Side-chain substitutions in a nanobody against D,D-heptose 1,7-bisphosphate phosphatase

The site on bacterial D,D-heptose 1,7-bisphosphate phosphatase poses a problem of mixed chemistry. Its loops and helices place arginines and glutamates close to aromatic and aliphatic side chains, so a binder must cover nonpolar surface while compensating polar groups for the water they lose.

The target sequence is: MKTAVFADRDGTLCEERGYLSDPDGVALLPGAARGVAMLNRAGVAVVVVSNQSGVARGMFGEEQVRAVNARLVELLAEQGARVDGVYYCPHHPRHGAPPYRRECGCRKPAPGMARKAAADLGLDLARCFTVGDKASDVLLARNAGCRAGVLVLTGYGAEQQQALEAAGRAADYTAGDFLSAARWILCELDPGCDTE

The starting binder, a nanobody of 119 residues, is: QWQLVESGGGLVQAGGSLRLSCTASGFTVSDYNMGWYRQTAGNEREWVAFIHSGGYTMYADSVKGRFTISRDNAKNTVYLQMNSLKPEDTAVYYCATEVLLVEEETYYWGQGTPVTVSS

Residues are numbered sequentially along each chain, not by an antibody scheme. Each step alters the incumbent, the best binder so far. All structures and outcomes come from computation, and none from experiment.

Step 1, M58Y in CDR2, is predicted to stabilize binding. Methionine rests against target Y19. Tyrosine keeps that contact and adds a hydrogen bond to the backbone of target R17, while binder Y56 gains hydrogen bonds to target E15 and R17. This polar anchoring probably explains the gain, and Y58 is carried forward.

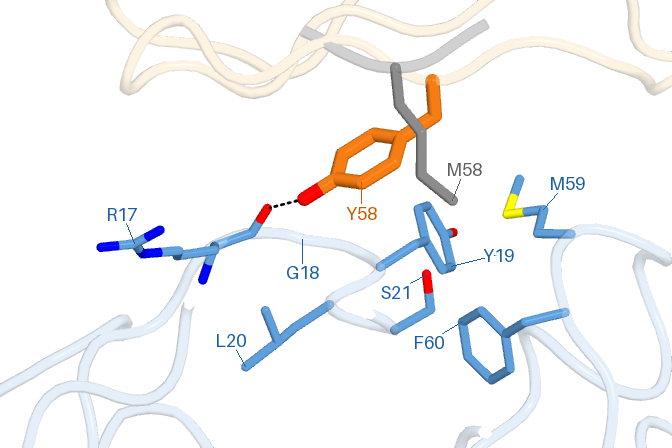
M58Y beside target R17, G18 and Y19, with the old side chain gray, the new one orange and target residues blue. Each close-up shows one of several predicted models, with close polar atoms joined by dashes; a bond that most other predictions lack is treated as absent in the text.

In step 2, the binder bearing N33W + Y56Q + V102Y is predicted to bind far worse than the incumbent. The original residues hydrogen-bond to target Y156, E15 and R17 and cover target A135 and A163. The variant cannot be placed reliably on the target, so its contacts offer no explanation, and it is dropped.

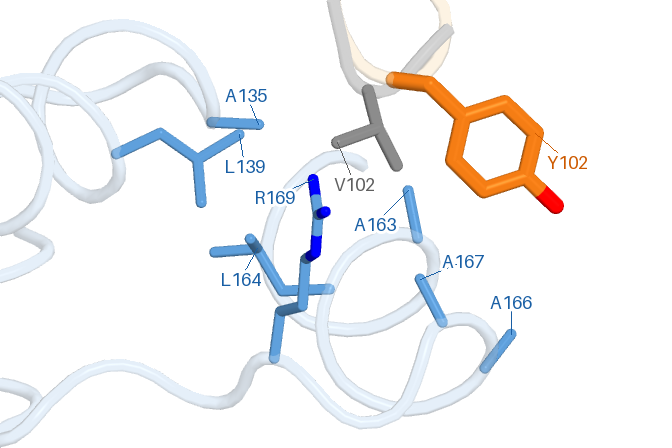
V102Y with target A135, L139, A163 and A167.

If the binder takes on Y58W + V102M + E103D, as in step 3, its engagement will likely be severely impaired. W58 spreads over target R17 to L20, M102 adds target L164 and A167, and D103 trades a salt bridge with target R169 for a hydrogen bond to target S136. The lost charge pair may matter, but no substitution is isolated, and none is kept.

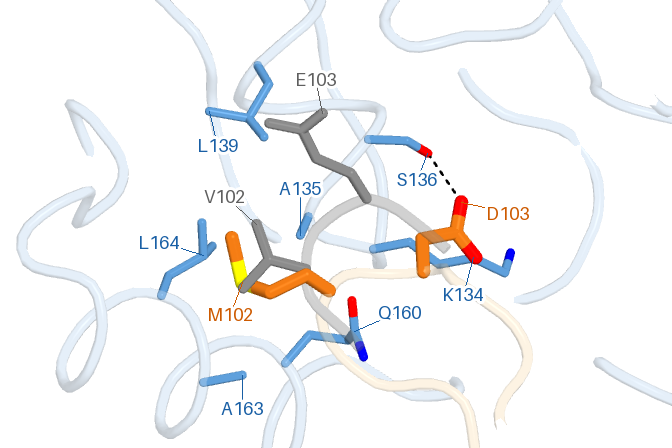
V102M + E103D with target K134, A135, S136, L139 and A163.

Introducing S53R into CDR2 in step 4 raises the predicted affinity. Serine has no lasting partner on the target. Arginine reaches far enough to form a salt bridge with target E159, lie against target Y156 and hydrogen-bond to the backbone of target G155. A long cation appears well suited to this acidic spot, and R53 joins the incumbent.

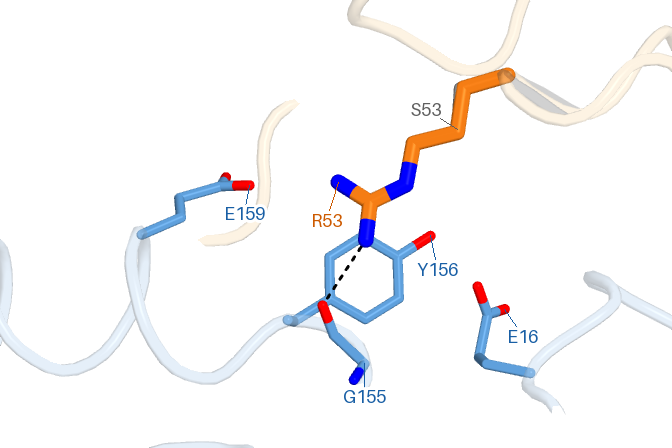
S53R with target E16, G155, Y156 and E159.

Step 5, Y107D in CDR3, is computed to be neutral for binding. Tyrosine hydrogen-bonds to target R57 and H95 and leans on the histidine. Aspartate keeps the bond to H95 and forms a salt bridge with R57, which also gains a hydrogen bond from binder Y37. Charge pairing seems to offset the lost ring contact, and the incumbent stands.

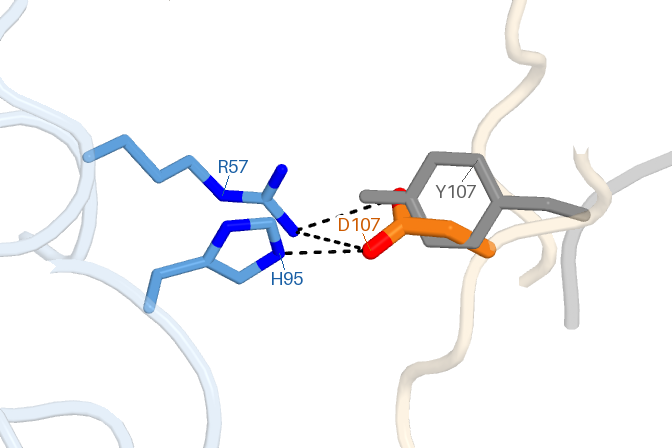
Y107D with target R57 and H95.

In step 6, the binder bearing E103Y in CDR3 is expected to bind about as well as the incumbent. The salt bridge with target R169 becomes a hydrogen bond to the same residue, suggesting that a neutral partner suffices if it reaches the arginine. E103 stays.

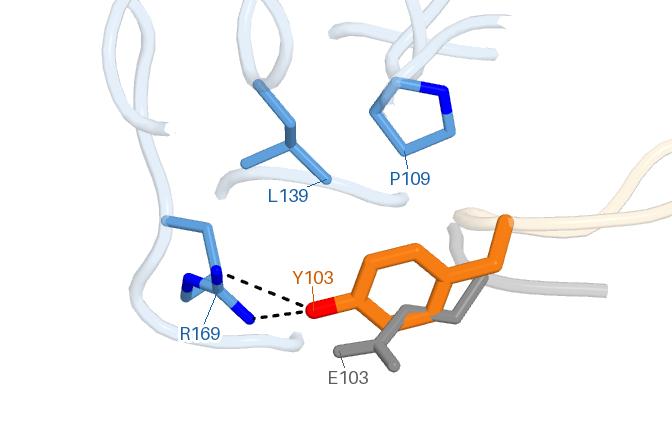
E103Y with target P109, L139 and R169.

With F50M + Y56P + Y58N in step 7, engagement will likely be greatly impaired. M50 still touches target Y19, but P56 cannot maintain the hydrogen bonds to target E15 and R17, and N58 leaves Y19 for a backbone bond to target G18. Removing three aromatic rings from CDR2 plausibly spoils its fit to this loop, although their shares are unresolved. The set is discarded.

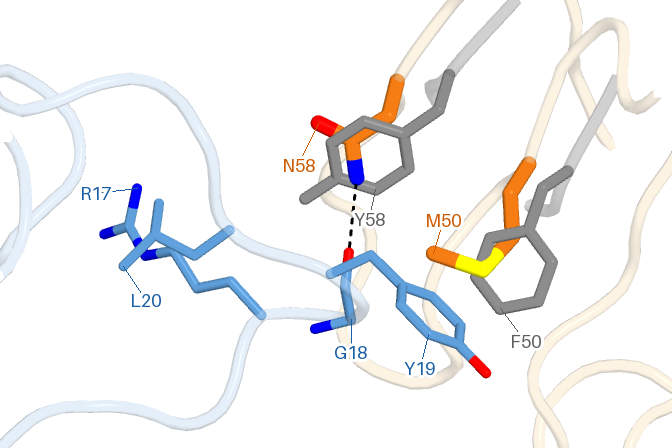
Y58N + F50M with target R17, G18, Y19 and L20.

Introducing Y58W alone in step 8 lowers the modelled affinity. Tryptophan contacts target Y19 and L20 but lacks the bond that tyrosine makes to the backbone of target R17. More ring surface apparently does not repay that polar contact, so Y58 is retained. This substitution may also account for part of the loss in step 3.

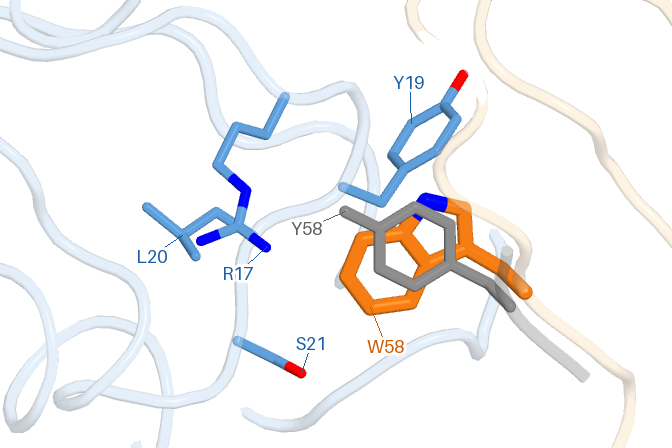
Y58W with target R17, Y19, L20 and S21.

Step 9, Y56W in CDR2, is predicted to be neutral for binding. Tyrosine hydrogen-bonds to target E15 and R17, whereas tryptophan simply lies against both. Either the broader ring compensates or those bonds contribute little, and the incumbent is unchanged.

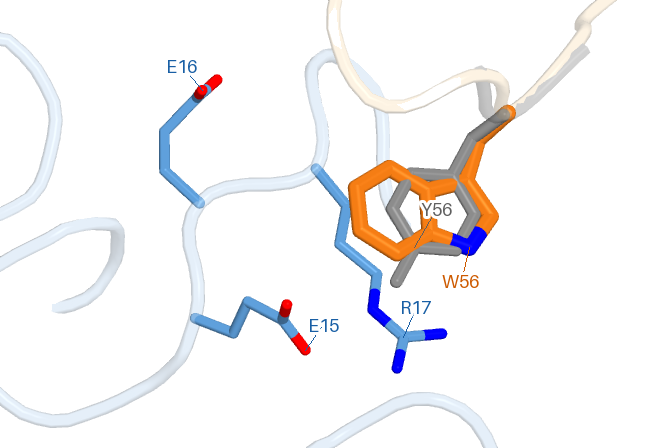
Y56W with target E15, E16 and R17.

In step 10, the binder bearing L101S is predicted to hold the target about as well as the incumbent. Leucine and serine alike only graze target Q160, which probably explains why this CDR3 position tolerates a change in both size and polarity. L101 remains.

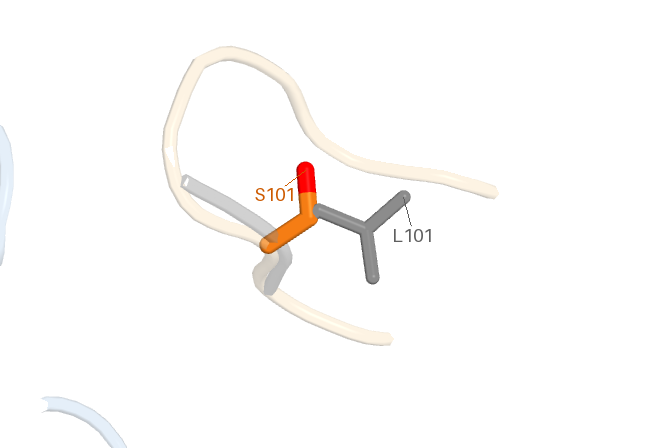
L101S, with no target residue near enough to be drawn.

If the binder takes on R53K + E103D + E105R in step 11, its engagement will likely be impaired. K53 keeps only the salt bridge with target E159, and the shorter D103 loses target R169. Binder E105 pairs with target R57, R94 and R107, whereas R105 brings a positive charge close to R57, which also loses its bridge to binder E98. Repulsion is a plausible cause, though not an isolated one, and the set is dropped.

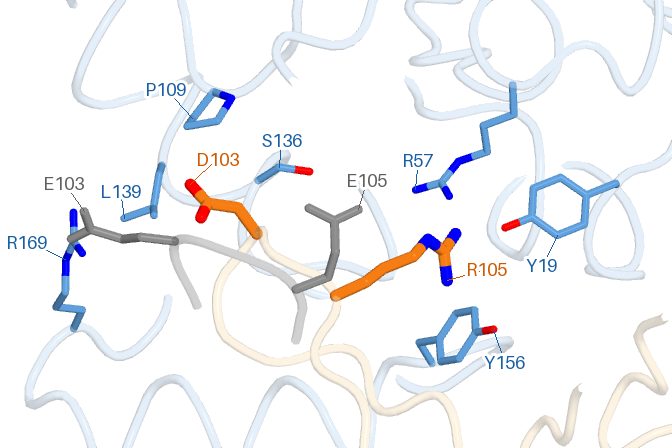
E105R + E103D with target R57, S136, L139 and R169.

Introducing M34N + E103Y + Y107D in step 12 raises the computed affinity, and all three are carried forward. Y103 hydrogen-bonds to target R169 and rests on target L139, while D107 engages target R57 and H95 as in step 5. Binder position 34, in CDR1, has no stable target contact before or after. Since the other two substitutions are each neutral alone, the gain may reflect their combination or an indirect effect of N34; the contacts do not settle which.

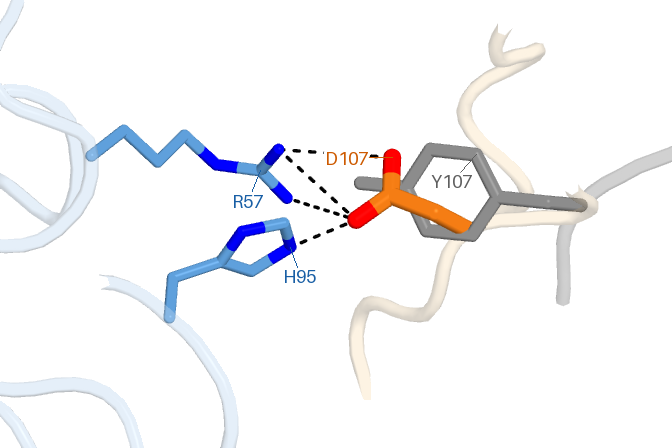
Y107D with target R57 and H95.

Step 13, F50Y in CDR2, is modelled as neutral for binding. The ring stays on target Y19 and extends to target M59, but the added hydroxyl finds no hydrogen-bond partner on the target. The shared ring seems to supply what matters, and F50 is kept.

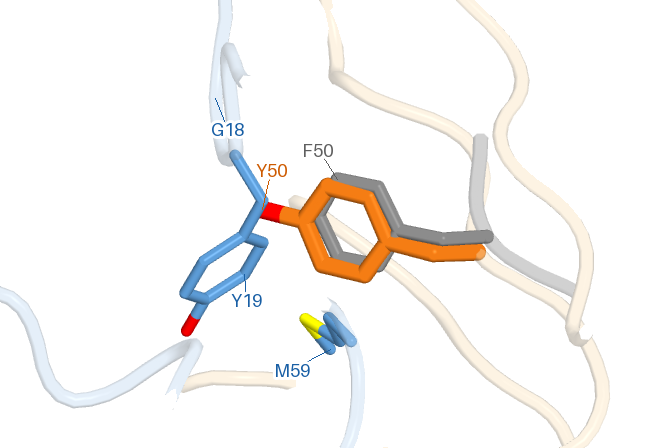
F50Y with target G18, Y19 and M59.

In step 14, the binder bearing E105N in CDR3 is expected to bind worse than the incumbent. Glutamate here forms a salt bridge with target R107 and a hydrogen bond to target S53, while its backbone bonds to target R94. Asparagine only brushes target H92, R94 and R107. A shorter, uncharged side chain appears to leave this basic cluster unsatisfied, so E105 stays.

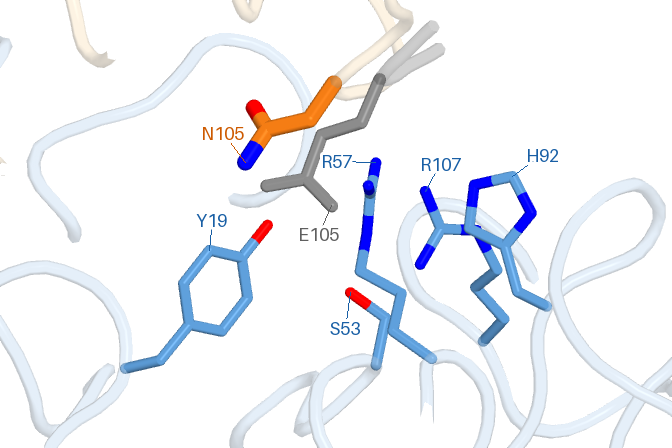
E105N with target S53, R57, H92 and R107.

With T106I in step 15, engagement will likely be preserved. This CDR3 threonine hydrogen-bonds to target R94, whereas isoleucine has no hydroxyl and makes only marginal contact. The bond appears dispensable, perhaps because water can replace it, and the incumbent keeps T106.

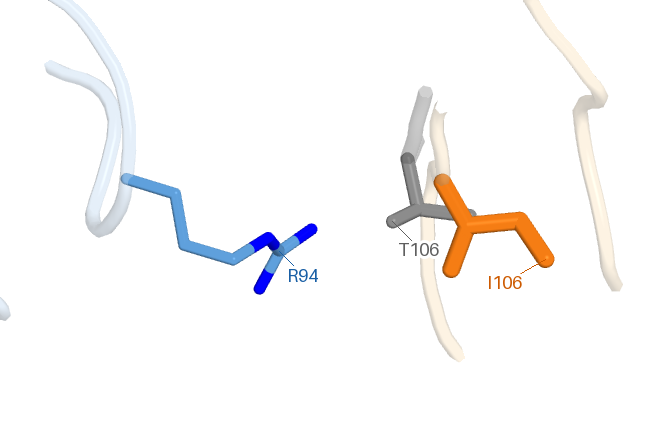
T106I with target R94.

Introducing Y58K in step 16 raises the predicted affinity. Lysine still lies along target Y19, but hydrogen-bonds to target S21 instead of the backbone of target R17. Its flexible hydrocarbon stem and polar tip may meet both needs more comfortably than a rigid ring. Although binder Y56 loses its bond to target E15, K58 enters the incumbent.

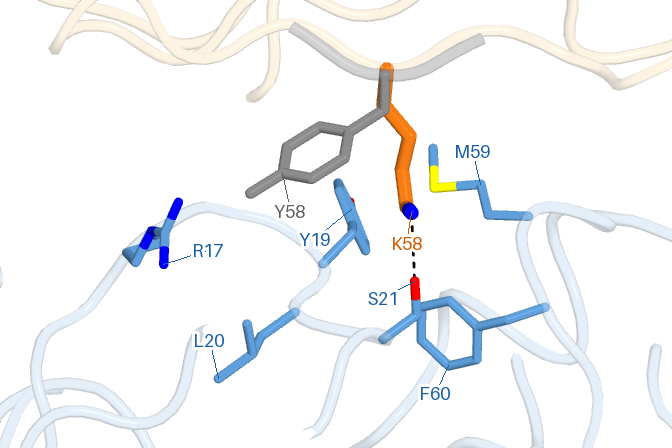
Y58K with target R17, Y19, L20 and S21.

Step 17, N33Q + V102Y + Y103N, is predicted to destabilize binding. Q33 preserves the hydrogen bond to target Y156. Y102 gains target L139 but gives up target A135 and L164, and N103 loses target R169 and scarcely reaches L139. A poorer fit of CDR3 against the helices is a likely cause, though the substitutions are not separated. None is adopted.

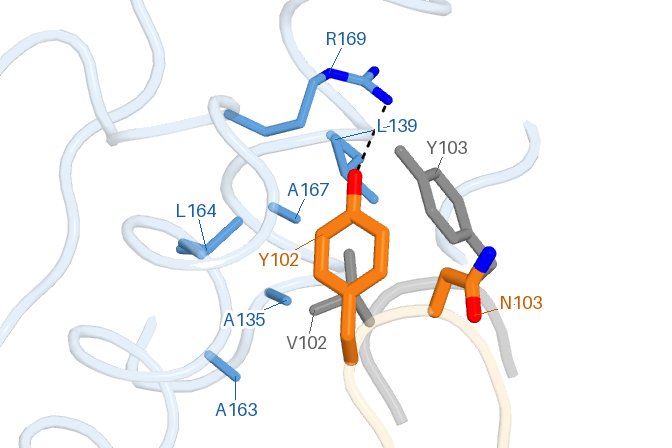
V102Y + Y103N with target A135, L139, L164 and R169.

In step 18, the binder bearing E105K is predicted to bind far worse than the incumbent. Glutamate pairs with target R107 and, in this model, hydrogen-bonds to target S136. Lysine makes only a bond from its backbone to target H92, and binder V102 loses target L164 and A167. Reversing the charge among target arginines probably turns attraction into repulsion, and E105 is retained.

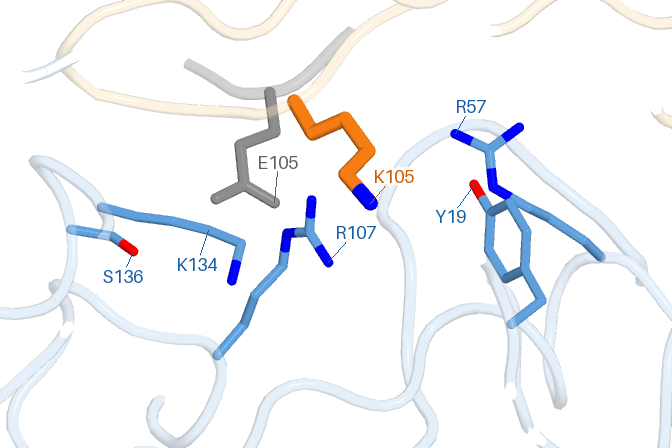
E105K with target R57, R107, K134 and S136.

The best design overall is the incumbent from step 16. It carries M34N + S53R + M58K + E103Y + Y107D, its interface is modelled with confidence, and it is predicted to bind far better than the starting nanobody.

Its sequence is: QWQLVESGGGLVQAGGSLRLSCTASGFTVSDYNNGWYRQTAGNEREWVAFIHRGGYTKYADSVKGRFTISRDNAKNTVYLQMNSLKPEDTAVYYCATEVLLVYEETDYWGQGTPVTVSS

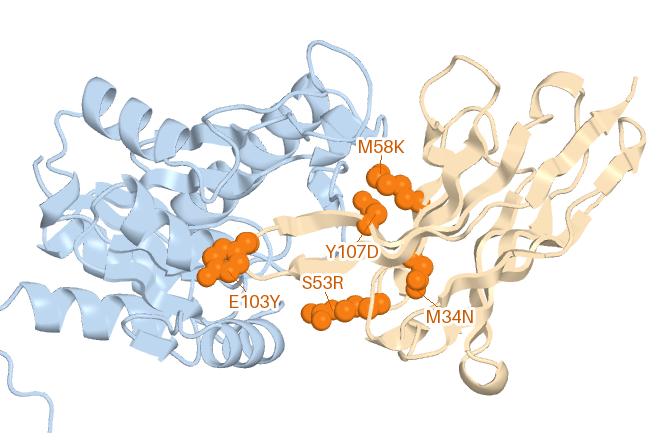
The whole final complex, with the target pale blue, the binder pale orange and side chains that differ from the start as orange spheres.

The predictions favor a binder that presents acidic CDR3 side chains to the target's arginines. The clearest case is binder E105, facing target R107, where an amide is costly and lysine much more so. Binder E98 and D107 pair with target R57, and binder E104 with target R94, although E98 and E104 are never varied and aspartate alone at 107 only matches tyrosine. Against the helices, the favored design has compact V102 on target A135, A163, L164 and A167, and a residue at 103, glutamate or tyrosine, long enough to reach target R169.

In CDR2, the predictions favor arginine at 53 beside target E159 and Y156. At 58 they favor a side chain that combines contact on target Y19 with a hydrogen bond, lysine ahead of tyrosine. Binder positions 50 and 56 accept the aromatic exchanges tried, and 101 and 106 tolerate changes in polarity. The changes to avoid are loss or reversal of the charge at 105 and tryptophan at 58. Larger residues at 102, short ones at 103 and removal of the CDR2 rings are also disfavored, but only on the evidence of combined substitutions.